Nanobody variants against a NifX-family protein

The target was a predicted Fe-Mo cluster-binding protein of the NifX family, from Bacillota.

Target sequence: MKVAIAVDEGSVAQHFGKCQEYAIFDVLEGRIANLKYVANPGHKPGFLPPYLKGLNVDCIIAGGMGQKALTLFAENNITPILGVSGQVNQVIDDFVQGKIESGVSLCTHPDGQHDGCDGHC

Starting nanobody, numbered sequentially: EVQLVESGGGLVQPGGSLRLSCAASGYTLSTNNTGWYRQAPGKGREFVAAIFANGLTVYADSVKGRFTISRDNSKNTVYLQMNSLRAEDTAVYYCAALDRRRLRFGYWGQGTQVTVSS

The structures and binding effects described here, however plausible, were computed rather than measured.

The first variant combined N33R in the nanobody's CDR1, N54S in CDR2 and L103W in CDR3. N33 had grazed target T79, N54 had packed against and hydrogen-bonded to target V104, and L103 had rested on target M1, C59 and F95. Of the two designs, the variant was the better predicted binder, and it became the reference. R33 hydrogen-bonded to target S102 and the P80 backbone, while S54 only brushed V104. W103 kept a backbone bond to target T79 and covered C59, T79, I81, F95 and S102. Arginine's reach and tryptophan's broad ring probably outweighed some contacts lost elsewhere, though no swap could be credited alone.

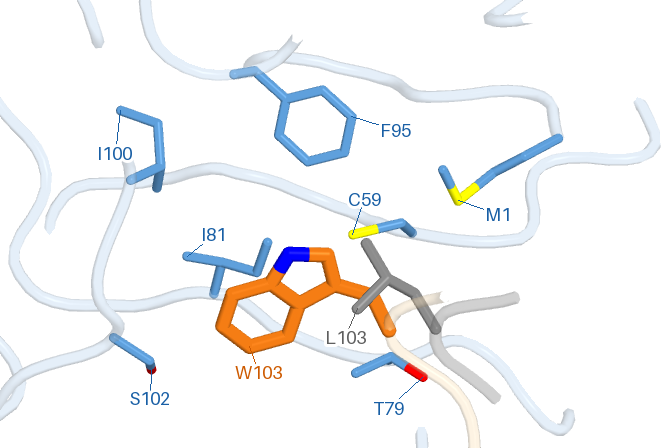
L103W among target M1, C59, T79, I81, F95 and S102, with the old side chain gray, the new one orange and the target blue. These views use one predicted model apiece and draw its polar contacts as dashes; the text follows the consensus of the predictions, so the two can differ.

Next came R33K with the CDR2 swaps L56M and Y59L. R33 had bonded to target P80 and S102, L56 had skimmed target Q67 and L70, and Y59's backbone had bonded to target T71. All told, this variant was predicted to bind far more weakly. It could not be placed reliably on the target. Lysine keeps the charge but may not reproduce arginine's spread of hydrogen bonds.

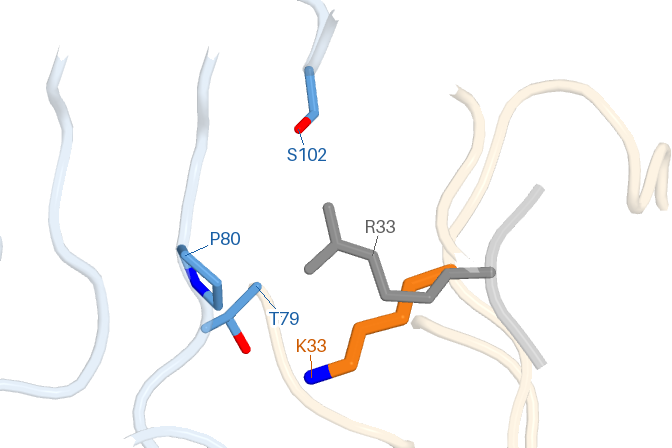
R33K beside target T79, P80 and S102.

T57L changed a CDR2 residue whose backbone bonded to Q67 on a target helix. In the predictions, the swap appeared to boost binding, and it was kept. The backbone bond persisted, and nanobody F52 gained packing on target P80. Leucine added no contact itself, so it may have helped by adjusting the loop.

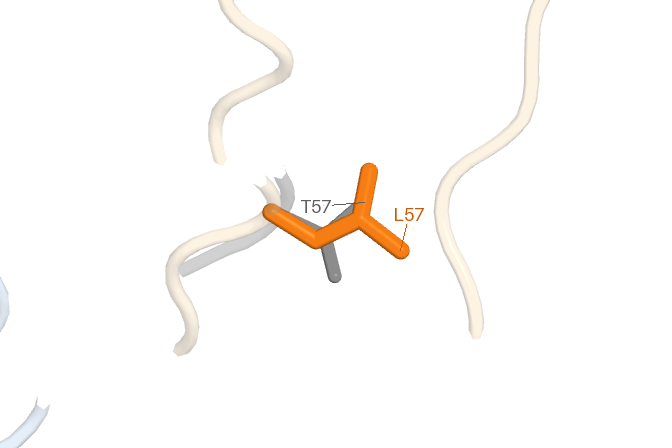
T57L, with no target residue close enough to draw.

L56P and Y59G were then combined with L98S and R100L in CDR3. L56 had packed on target L70, Y59 had bonded to target T71, and L98 and R100 had lightly touched target T79 and I100/E101, respectively. The computed outcome against the reference was a large loss. No dependable binding mode emerged. Proline restricts a backbone and glycine loosens it, so CDR2 may have lost its shape.

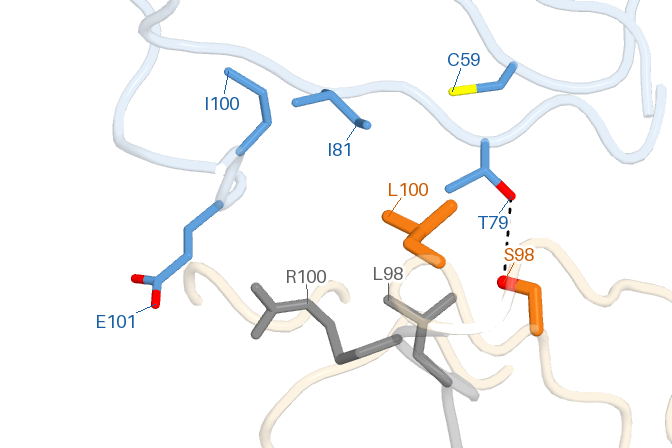
R100L and L98S near target C59, T79, I81, I100 and E101.

Another variant carried L57N, V58P and R100Y. L57 had bonded to target Q67, V58 in CDR2 had lain against target L70 and T71, and R100 had grazed target I100 and E101. Between this variant and the reference, the reference was by far the better predicted binder. The variant's position was uncertain. Proline may have distorted the stretch facing the helix, although the other swaps could also have contributed.

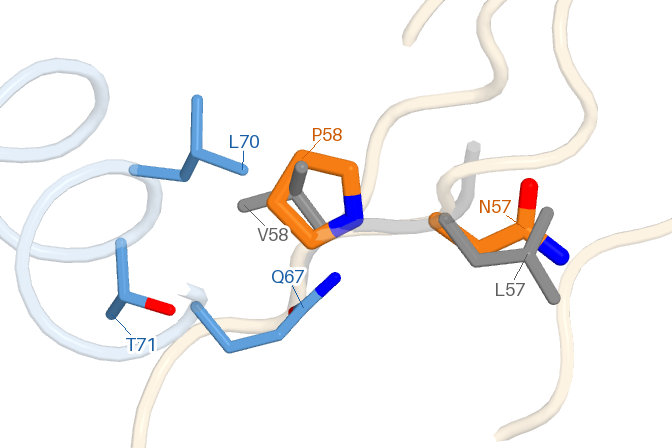
V58P and L57N laid onto the earlier design's pose, near target Q67, L70 and T71.

R33Q, L56W, L57Q and L98H came together. The old residues had met, in order, target P80 and S102, L70, Q67 and T79. Overall, the variant was expected to bind much more weakly. Its docking was unresolved, so the shorter, neutral residue at 33 and the bulk at 56 were only possible causes.

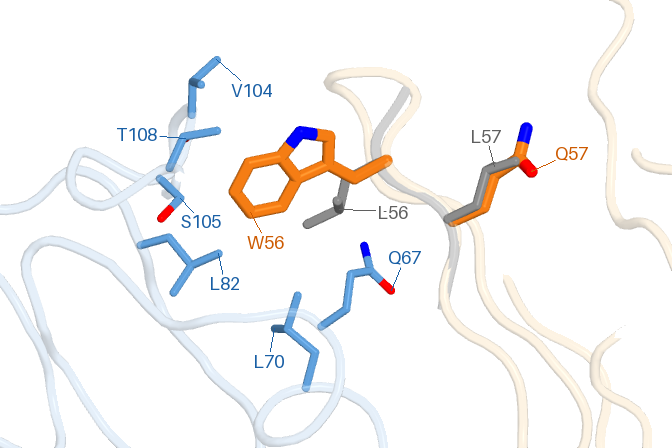
L56W and L57Q laid onto the earlier design's pose, near target Q67, L70, L82 and V104.

L56I alone altered the leucine resting on target L70. The swap appeared neutral in the modelling, and leucine stayed. I56 made only glancing contacts around target Q67, L70 and L82, while nanobody F52 picked up packing on L70, perhaps compensating.

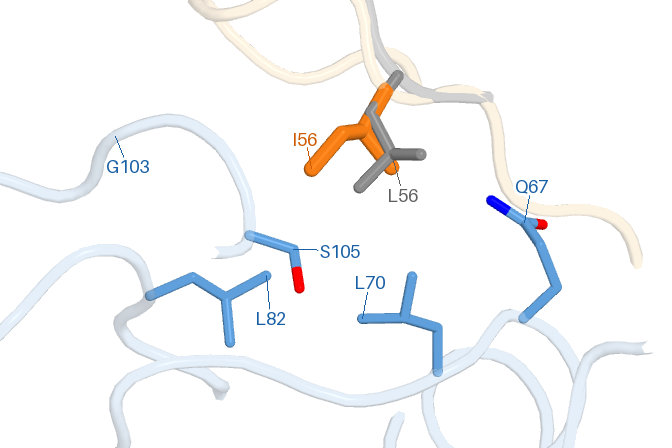
L56I near target Q67, L70, L82, G103 and S105.

F52W enlarged the CDR2 ring that packed on target P80. Relative to the reference, the predicted result was a gain, and the swap was carried forward. W52 lay against target L70, P80 and L82. The larger ring probably buried more of this nonpolar patch between helix and strand.

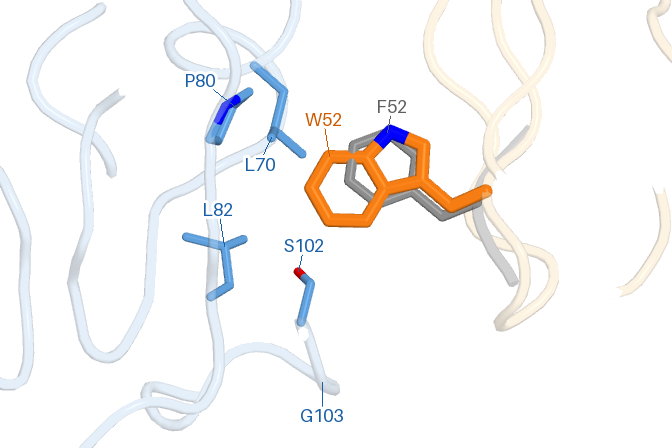
F52W against target L70, P80 and L82.

Y59M was combined with the CDR3 swaps L98R, R102L and R104P. Y59 had bonded to target T71, L98 and R104 had brushed target T79, and R102 had brushed target M1. Of the pair, the reference was the much stronger predicted binder. The variant found no convincing placement. A proline directly after W103 may have disturbed the loop, but that swap was not isolated.

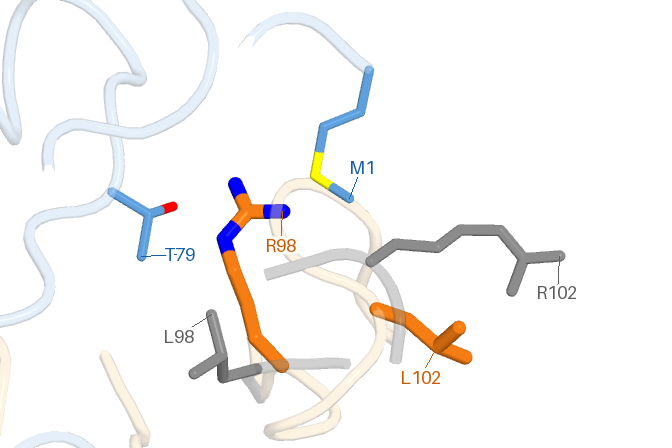
L98R and R102L laid onto the earlier design's pose, near target M1 and T79.

W103F changed the ring packed on target I81, F95 and S102, at a position whose backbone bonded to target T79. In sum, the variant was modelled as binding far more weakly. F103 retained all those contacts, so they did not explain the drop. The smaller ring may have filled the site less completely.

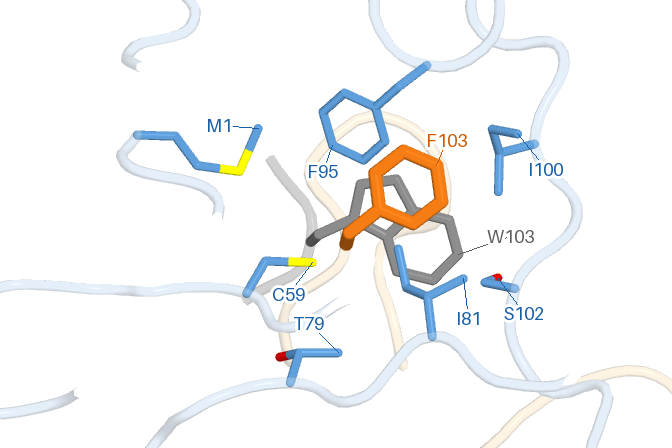
W103F among target M1, C59, T79, I81, F95 and S102.

L98E replaced a leucine in slight contact with target T79. As computed, it appeared to compromise binding severely. E98 still only grazed T79, but nanobody R33 traded its bonds to target P80 and S102 for one to T79, and W52 lost its packing on target L70. The new negative charge may have drawn the arginine out of position.

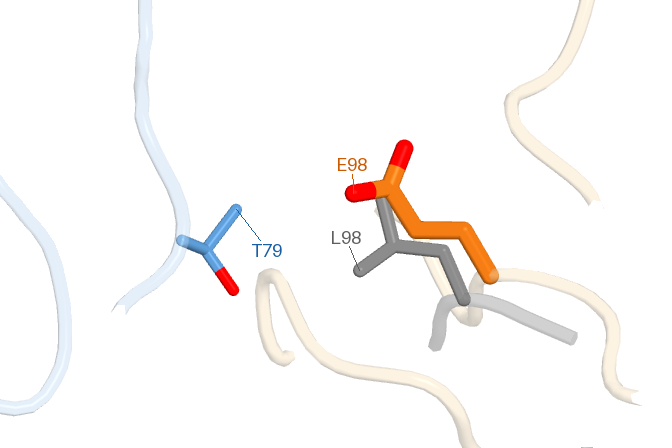
L98E beside target T79.

Y59F, L98F, R102Y and R104K followed. Y59's backbone had bonded to target T71, L98 and R104 had skimmed target T79, and R102 had skimmed target M1. The predicted outcome against the reference was a gain, and all four were kept. F59 preserved the backbone bond, Y102 and K104 stayed peripheral, and F98 packed on T79. Nanobody R100 gained a bond to the target I100 backbone, while V58 lost its packing on T71. Firmer CDR3 seating was a plausible reason, with credit belonging to the set.

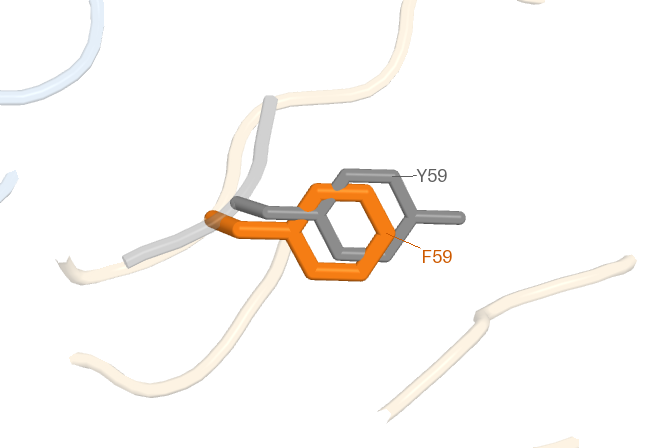
Y59F, with no target residue close enough to draw.

W52I, R100N and Y102I were tried together. W52 had covered target L70, P80 and L82, R100 had bonded to the backbone of target G98 and I100, and Y102 had grazed target M1. Of the two, the reference was predicted to bind far better. The variant had no trustworthy arrangement on the target. Shorter side chains may have given up both the ring packing and the reach to that target loop.

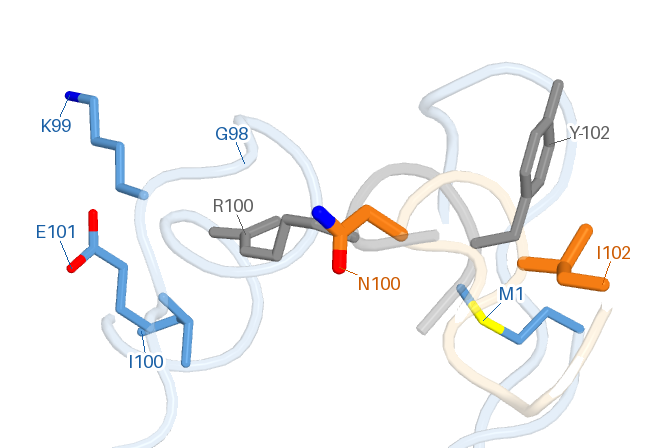
R100N and Y102I near target M1, G98, K99, I100 and E101.

R33S, L56Q and F98Y changed residues that had bonded to target P80 and S102, rested on target L70, and packed on target T79, respectively. Taken together, the variant was expected to bind far more weakly. Its placement was unreliable. Serine probably could not span arginine's distance, and the other swaps added polarity at packing positions.

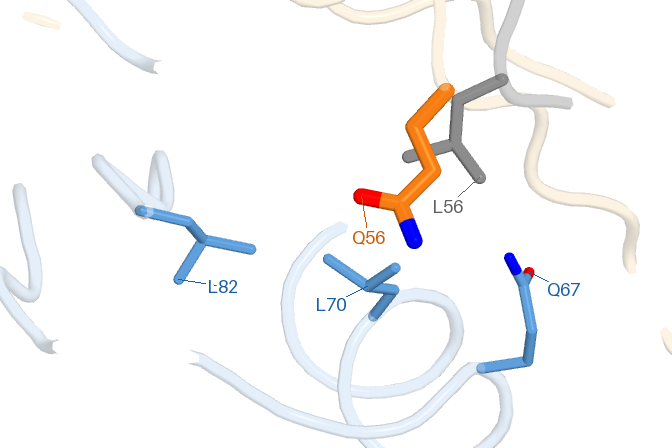
L56Q near target Q67, L70 and L82.

R33L by itself replaced the arginine bonded to target P80 and S102. In the predictions, it appeared to weaken binding sharply. No well-defined complex remained. Leucine's side chain cannot donate hydrogen bonds, which suggested that those bonds mattered and fitted the earlier losses involving lysine, glutamine and serine here.

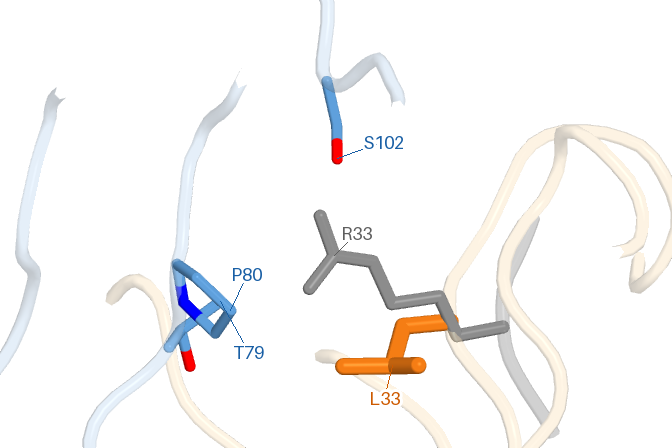
R33L beside target T79, P80 and S102.

F59I changed a residue whose backbone bonded to target T71. Compared with the reference, the computed outcome was a wash, and phenylalanine stayed. I59 kept the bond, and nanobody V58 regained packing on T71. A contact made through the backbone evidently did not need an aromatic side chain.

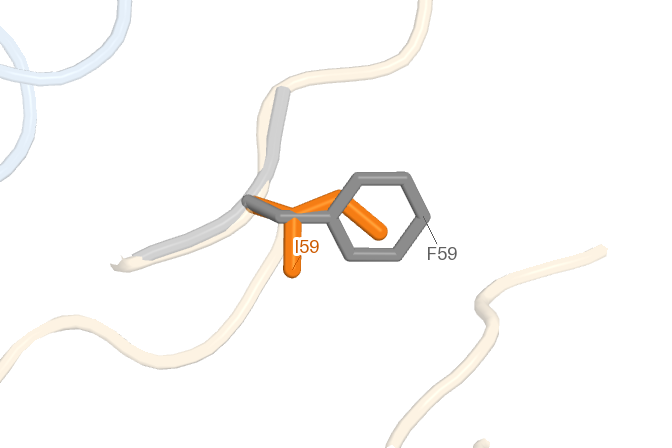
F59I, with no target residue close enough to draw.

The best design carried N33R, F52W, N54S, T57L, Y59F, L98F, R102Y, L103W and R104K. It was predicted to bind far better than the start, with a confidently modelled interface.

Final sequence: EVQLVESGGGLVQPGGSLRLSCAASGYTLSTNRTGWYRQAPGKGREFVAAIWASGLLVFADSVKGRFTISRDNSKNTVYLQMNSLRAEDTAVYYCAAFDRRYWKFGYWGQGTQVTVSS

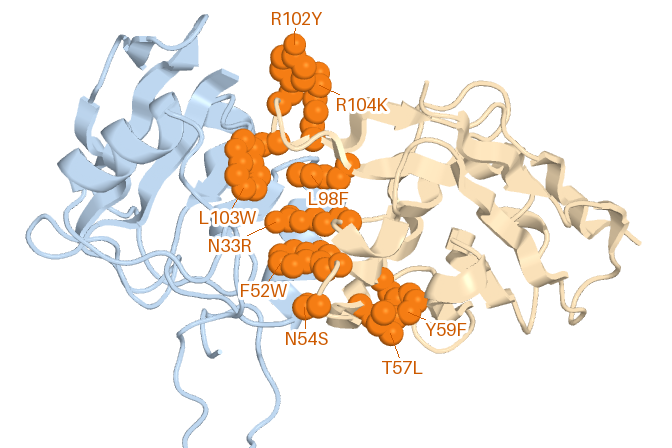
The final complex, with the target pale blue, the nanobody pale orange and side chains that differ from the start as orange spheres.

The predictions favored two large rings and a long hydrogen-bond donor on the nanobody: tryptophan at 103 against target M1, C59, I81 and F95, tryptophan at 52 across target L70, P80 and L82, and arginine at 33 reaching target P80 and S102. Phenylalanine at 98 on target T79 and arginine at 100 bonding to the target G98 and I100 backbone supported these, though neither was isolated. Along the target helix, the favored design used aliphatic residues at 56 and 58 and backbone bonds from 57 and 59, with leucine preferred to threonine at 57 and isoleucine tolerated at 56 or 59.

The predictions argued against replacing nanobody R33, shrinking W103 or putting an acid at 98. Proline at 56, 58 or 104 and glycine at 59 also looked risky, though they appeared only alongside other swaps.